Target, an N-acetyltransferase domain-containing protein from Bacteroidota: MKPELEHLPLVKNDEKNRFELENNGHLAFIDFEERDSFIALTHTEAAAELAGTGTATALVEKTLHYIEESGKQLMPYCPYVFAFIQKHPEWKRIVSPKFPAYDKL

Starting nanobody (VHH): ELQLVESGGGLVQAGGSLTVSCAASGFTFSIYNMGWSRQAPGKERELVAAITKRLVVIYADTVKGRFTISRDNAKNTLYLQMNSLKPEDTAMYYCAASVRPVGLMRVEGWDYWGQGTQVTVSG

Modelled complex:
Amino acid sequence: MKPELEHLPLVKNDEKNRFELENNGHLAFIDFEERDSFIALTHTEAAAELAGTGTATALVEKTLHYIEESGKQLMPYCPYVFAFIQKHPEWKRIVSPKFPAYDKL
Amino acid sequence: ELQLVESGGGLVQAGGSLTVSCAASGFTFSIYNMGWSRQAPGKERELVAAITKRLVVIYADTVKGRFTISRDNAKNTLYLQMNSLKPEDTAMYYCAASVRPVGLMRVEGWDYWGQGTQVTVSG
């Protein structure tokens, strides 16, 4: 992760149900649904100005670390997060075994 | 051994700005989640903002866009920058610490509390 991205705060927006990362005034976010035992990540979007900056990857990494520390399990419905975990299979450790597509990770 | 000491409170006019600070000692600050709560007269204590050890921030809807929580791990200090203050922001502001980022916007999610610093917004 680039040093300038490491210092950016991840905002957990409970009003809009999304994790947000702002870089140079432009927003990237992951929509979530939170339950007692898991957090489902349902949609990822980033402003076009963030293309090639590593911001979307940083958003995913910071979000997965938060979920791990929360003690909840992950349900990665979002295609971007799903693909990220396929490339970084160590993160399967937090994926719920009840996630329908677990076996495709 | 764990101590949280708030400072920086005071009287400020509506629309003004104020920063409150929390000096922490007796523990490894960098591995704790930190937060600010407030309690106005006759009201229950409510969480205002939280910041995890990995810089995940959460704000109450009533302060989002006006308040900024931050931490300086080298100085063992937590900050709350309050802008565009309203009379409704008048309260005793308390620093809090917790090891796990569970229930951070609920009073029950916090293990340790400071003694508070008074913020009064007039006008």

The site comprised a target strand, Leu10 to Asn13, its flanking residues, and a helix carrying His65, Tyr66, Glu69 and Ser70. The binder's CDR2 paired with the strand through backbone hydrogen bonds, while side chains from CDR2 and CDR3 reached the helix. Numbering is sequential along each chain and follows no antibody scheme. All structures and binding outcomes here were computed, and none was measured.

The first variant was V57W+P101V. Binder Val57, in CDR2, had rested against target Pro9 and Val11 while its backbone bonded to Leu10 and Lys12; binder Pro101, in CDR3, had touched target Glu69. The pair was strongly disfavored by the calculation, and no reliable binding position emerged. Tryptophan may have crowded the paired strands, though either mutation could have been responsible.

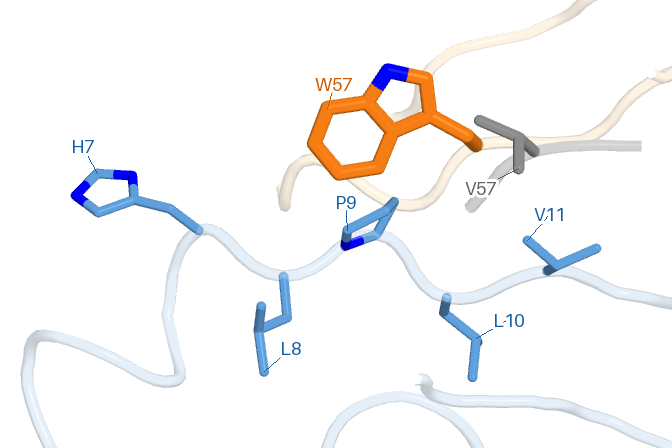
V57W near target Pro9, Leu10 and Val11, with the old side chain gray, the new one orange and target residues blue. These views use one predicted model apiece and draw its polar contacts as dashes; the description keeps to bonds found in a majority of the models.

L55Y changed a CDR2 leucine that touched target His7 and hydrogen-bonded to Leu10 backbone to backbone. Predicted binding was essentially unchanged, so the start remained the running best. Tyrosine kept the same interactions, suggesting room for a ring but little benefit from one.

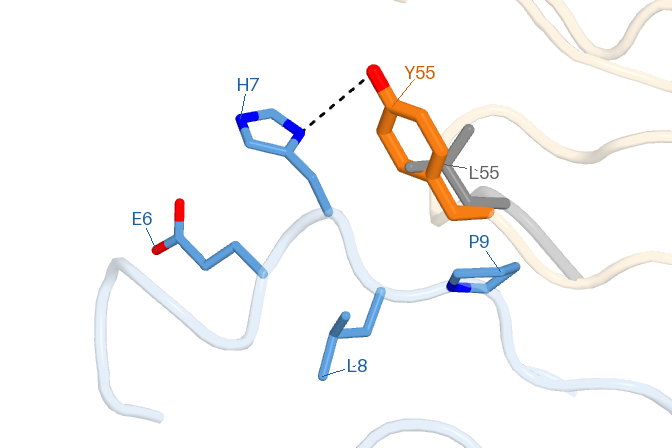
L55Y beside target Glu6, His7, Leu8 and Pro9.

In R54S+V57Y, the strand-pairing valine was replaced along with CDR2's Arg54, which had lain against target His65 and formed a salt bridge with Glu69. Predicted binding was greatly reduced, and the binder could not be placed with confidence. Lost charge attraction and extra bulk at the strand were both plausible causes.

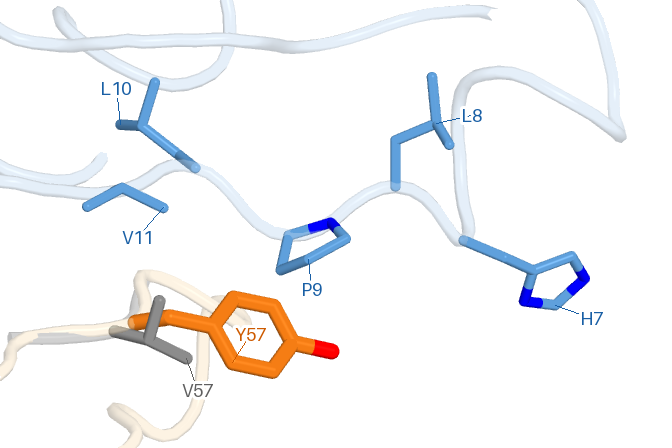
V57Y overlaid on the earlier design's pose, with target residues His7 to Val11.

R54T+V56Y exchanged the same arginine and binder Val56, which had nestled between target Leu10 and Tyr66. By the model, this variant was far less likely to bind, and it had no dependable docked structure. Tyrosine may have been too large for the junction of strand and helix, but its effect was not isolated.

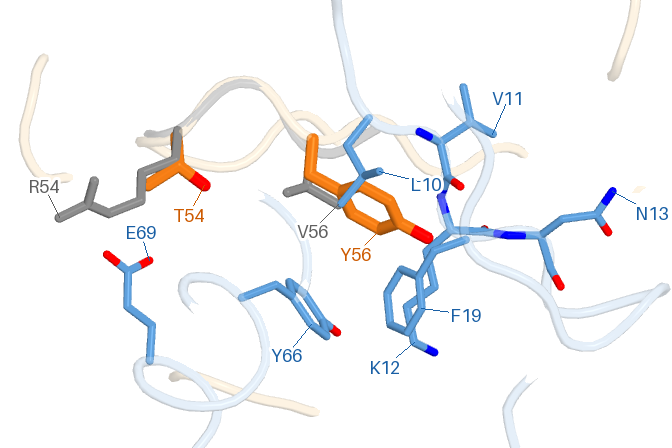
R54T+V56Y laid onto the earlier pose, with target residues including Leu10, Tyr66 and Glu69.

V57D altered only the binder valine beside target Pro9 and Val11. It was computed to be highly unfavorable, leaving the binding position uncertain. Aspartate is a poor strand former, and its charge probably suited those nonpolar neighbors badly.

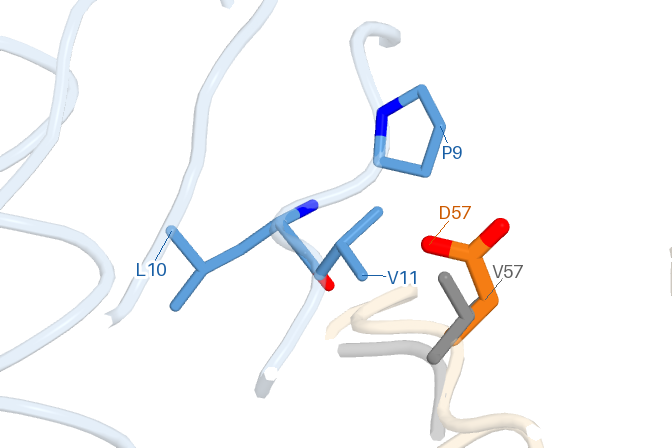
V57D superimposed on the earlier pose, next to target Pro9, Leu10 and Val11.

I31T+W110F changed Ile31 in CDR1 and Trp110 in CDR3, neither of which touched the target consistently. Predicted binding was improved, and this became the running best. The new residues made no lasting contact either, so the interface did not explain the gain or show which mutation mattered.

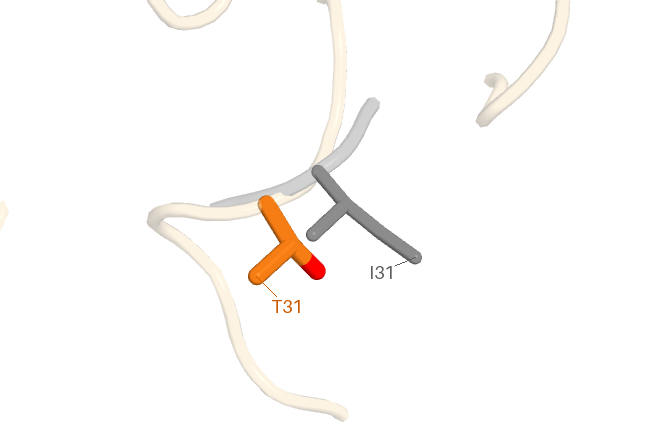
I31T, with no target residue close enough to draw.

On that background came P101F+G109S, both in CDR3. Binder Pro101 had by then been touching target Glu69 and Ser70, whereas Gly109 had no regular partner. The calculation favored the variant, and both mutations were carried forward. Phe101 kept the proline's contacts and also reached target Tyr66, while Ser109 stayed unengaged. Aromatic packing against the helix was a likely contributor, although the serine could also have mattered.

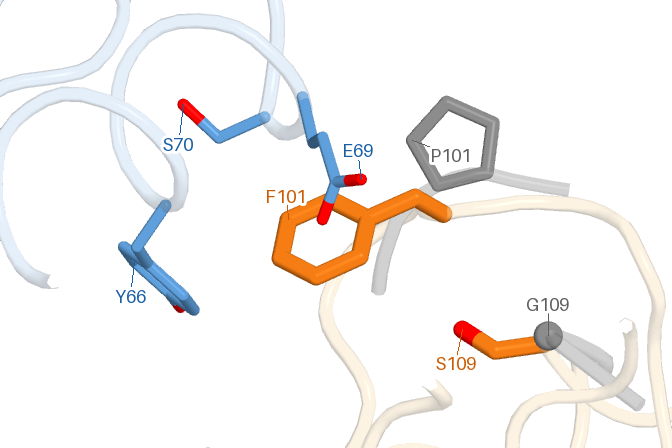
P101F+G109S with target Tyr66, Glu69 and Ser70.

R54H+F101R replaced the binder's salt-bridging arginine and that phenylalanine, both of which met target Glu69. The result was computed to be much less favorable than the running best, with no trustworthy pose. Histidine is shorter than arginine and mostly neutral, so the pair may have sacrificed the salt bridge and the aromatic packing together.

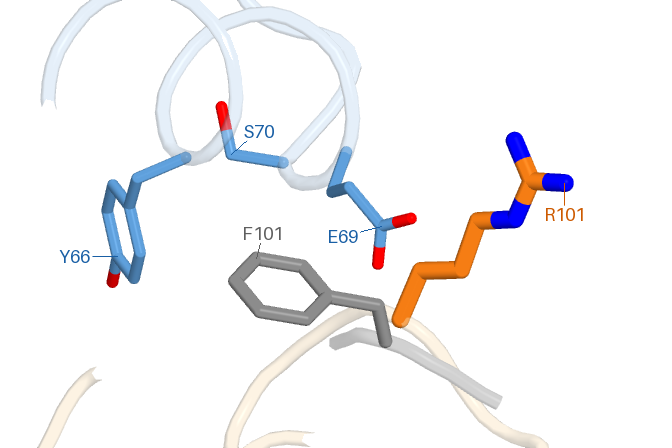
F101R near target Tyr66, Glu69 and Ser70.

R54T, on its own, exchanged the arginine that lay along target His65 and Glu69. Predicted binding was reduced. Thr54 still touched Glu69 and hydrogen-bonded to it, but the salt bridge and the His65 contact were gone. A short, neutral side chain apparently could not match arginine's reach and charge.

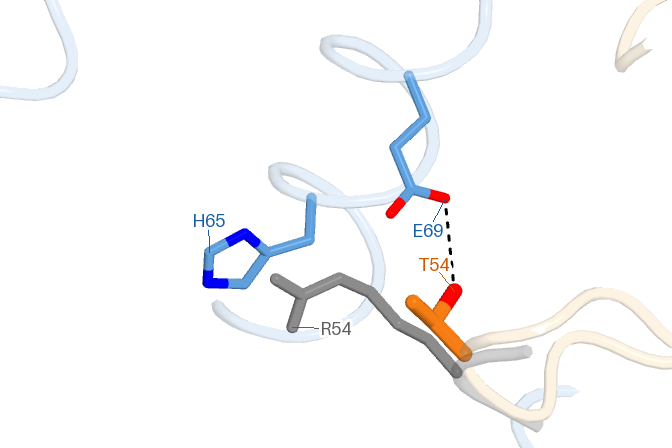
R54T beside target His65 and Glu69.

V57S substituted the binder valine that, in the running best, touched target Val11 and paired with the backbone of Leu10 and Lys12. The calculation heavily disfavored it and gave no convincing complex. Since serine is small and uncharged, bulk and charge alone seemed unable to explain this position's sensitivity. Valine's nonpolar, beta-branched side chain may have helped hold the strand in shape.

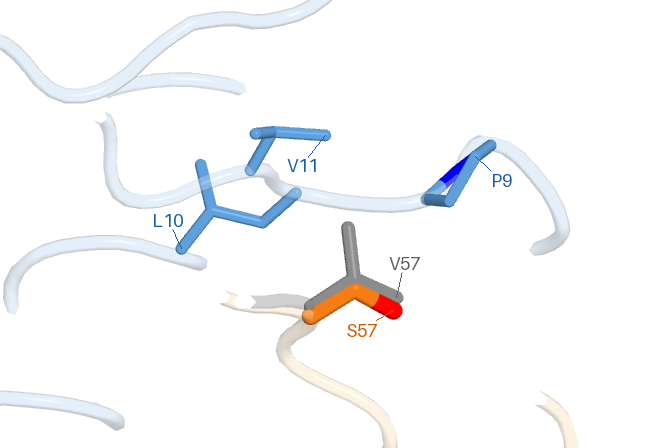
V57S with target Pro9, Leu10 and Val11.

L104R replaced a CDR3 leucine that had no persistent contact with the target. This variant was more likely to bind, by the model, and became the running best. Arg104 found no steady partner either, and binder Val57 lost its contact with target Val11. The contacts left the improvement unexplained.

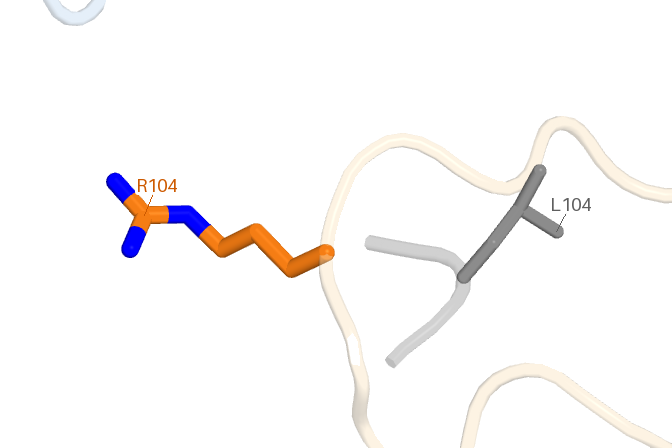
L104R, with the old binder laid onto the new pose and no target residue near enough to show.

V56F+I58D changed binder Val56, between target Leu10 and Tyr66, and binder Ile58, which leaned on target Lys12. Predicted binding was sharply reduced, and the model settled on no clear arrangement. Although aspartate might in principle pair with the lysine, it could have weakened the CDR2 strand, or phenylalanine could have overfilled the valine's space.

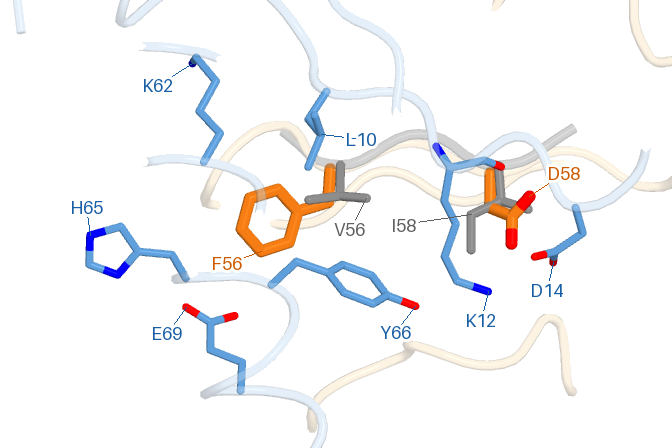
V56F+I58D among target residues including Leu10, Lys12, Asp14 and Tyr66.

I58Q changed only the isoleucine against target Lys12. The calculation was about neutral on it, and the running best kept Ile58. Glutamine maintained the lysine contact. Elsewhere, binder Val57 regained target Pro9 and Val11, while framework Lys64 lost target Asn13. Glutamine's methylene groups may have stood in for isoleucine along the lysine side chain.

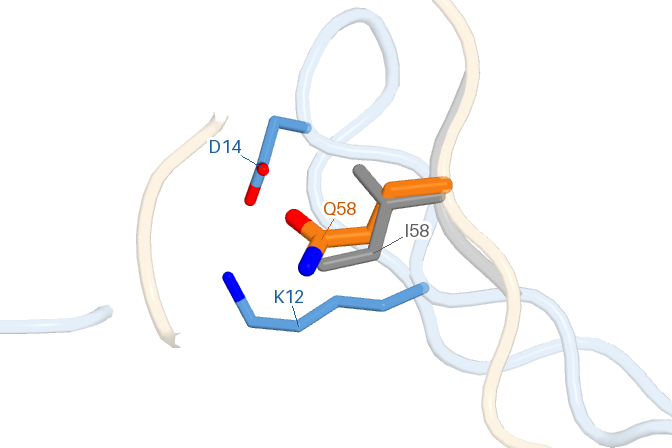
I58Q near target Lys12 and Asp14.

V56D+F101R put charges where binder Val56 had contacted target Leu10 and Tyr66, and binder Phe101 had covered Tyr66, Glu69 and Ser70. It was computed to be very unfavorable, with no reliable placement. Removing nonpolar side chains from around Tyr66 was a plausible cause, though the aspartate's share was unknown.

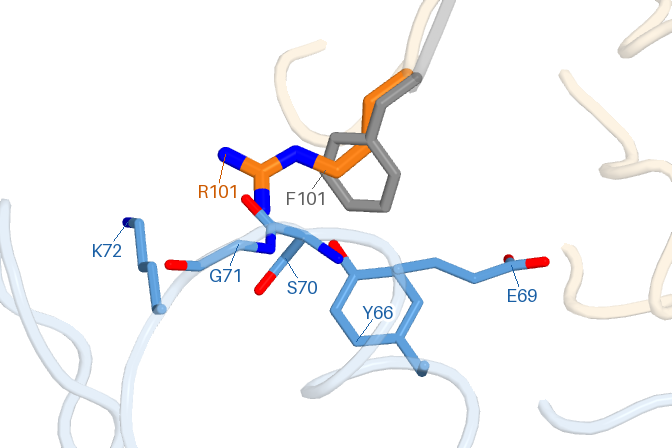
F101R overlaid on the earlier pose, with target Tyr66 and Glu69 to Lys72.

L55W+V57K replaced binder Leu55, next to target His7, and binder Val57; both had bonded to the target strand through their backbones. By the model, binding became far less likely, and no well-defined complex formed. Given the tolerance for tyrosine at 55 and the sensitivity of 57, lysine was the likelier cause, though this pair could not establish that.

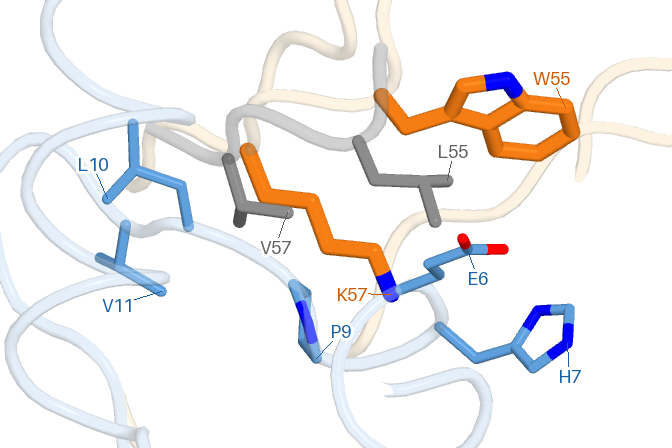
L55W+V57K with target Glu6, His7, Pro9, Leu10 and Val11.

F101R alone exchanged the binder ring lying against target Tyr66, Glu69 and Ser70. It was strongly disfavored by the calculation. Arg101 touched target Glu69, Ser70 and Gly71 and hydrogen-bonded to the backbone of Glu68, but lost Tyr66. Binder Val57 also regained target Val11, and framework Asp61 stopped touching target Glu15. The new contacts apparently did not compensate for the lost aromatic packing, which may also help explain the paired variants containing F101R.

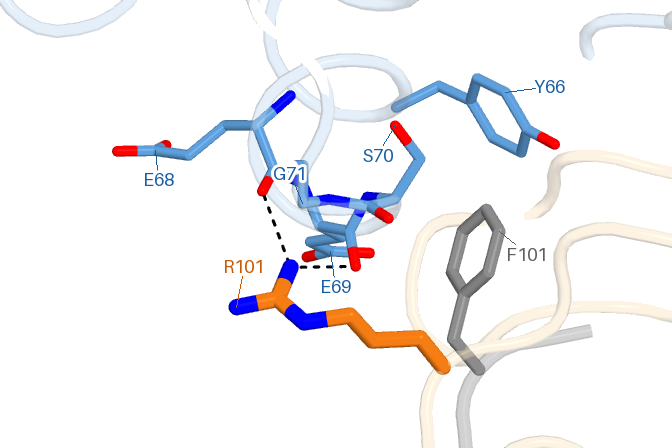
F101R beside target Tyr66, Glu68, Glu69, Ser70 and Gly71.

The best design overall carried I31T+P101F+L104R+G109S+W110F. Its predicted binding was greatly improved over the start, and its interface was modelled with confidence.

Final nanobody: ELQLVESGGGLVQAGGSLTVSCAASGFTFSTYNMGWSRQAPGKERELVAAITKRLVVIYADTVKGRFTISRDNAKNTLYLQMNSLKPEDTAMYYCAASVRFVGRMRVESFDYWGQGTQVTVSG

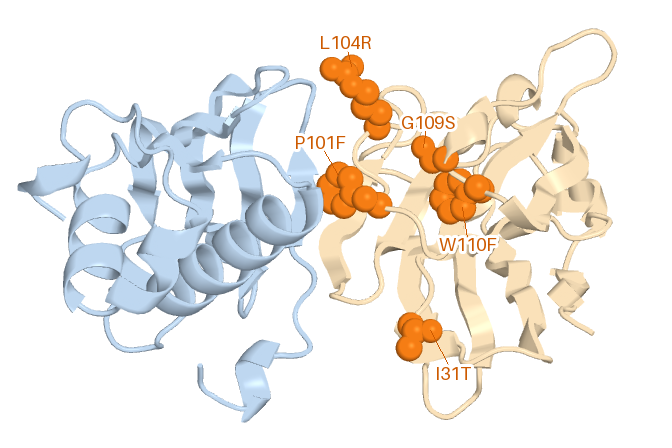
The whole final complex, with the target pale blue, the binder pale orange and side chains that differ from the start shown as orange spheres.

The predictions favored a binder that paired its CDR2 backbone with target Leu10 and Lys12 while gripping the nearby helix. Along the strand, that meant a compact, nonpolar, beta-branched valine at binder position 57, and probably at 56, which was only mutated in pairs. Positions 55 and 58 were more permissive, accepting tyrosine and glutamine respectively. Against the helix, the model preferred a long, positive arginine at 54 for target His65 and Glu69, and an aromatic phenylalanine at 101 for target Tyr66, Glu69 and Ser70.

At the rim of the final model, binder Lys64 touched target Asn13 and formed a salt bridge with Glu20, while binder Asp61 remained near the like-charged target Glu15; neither binder residue was varied. Binder Thr31, Arg104, Ser109 and Phe110 came with favored variants but had no clear interface role. The predictions argued against aspartate or serine at 57, threonine at 54 and arginine at 101, and, less certainly, against bulky or charged replacements for either valine at 56 and 57.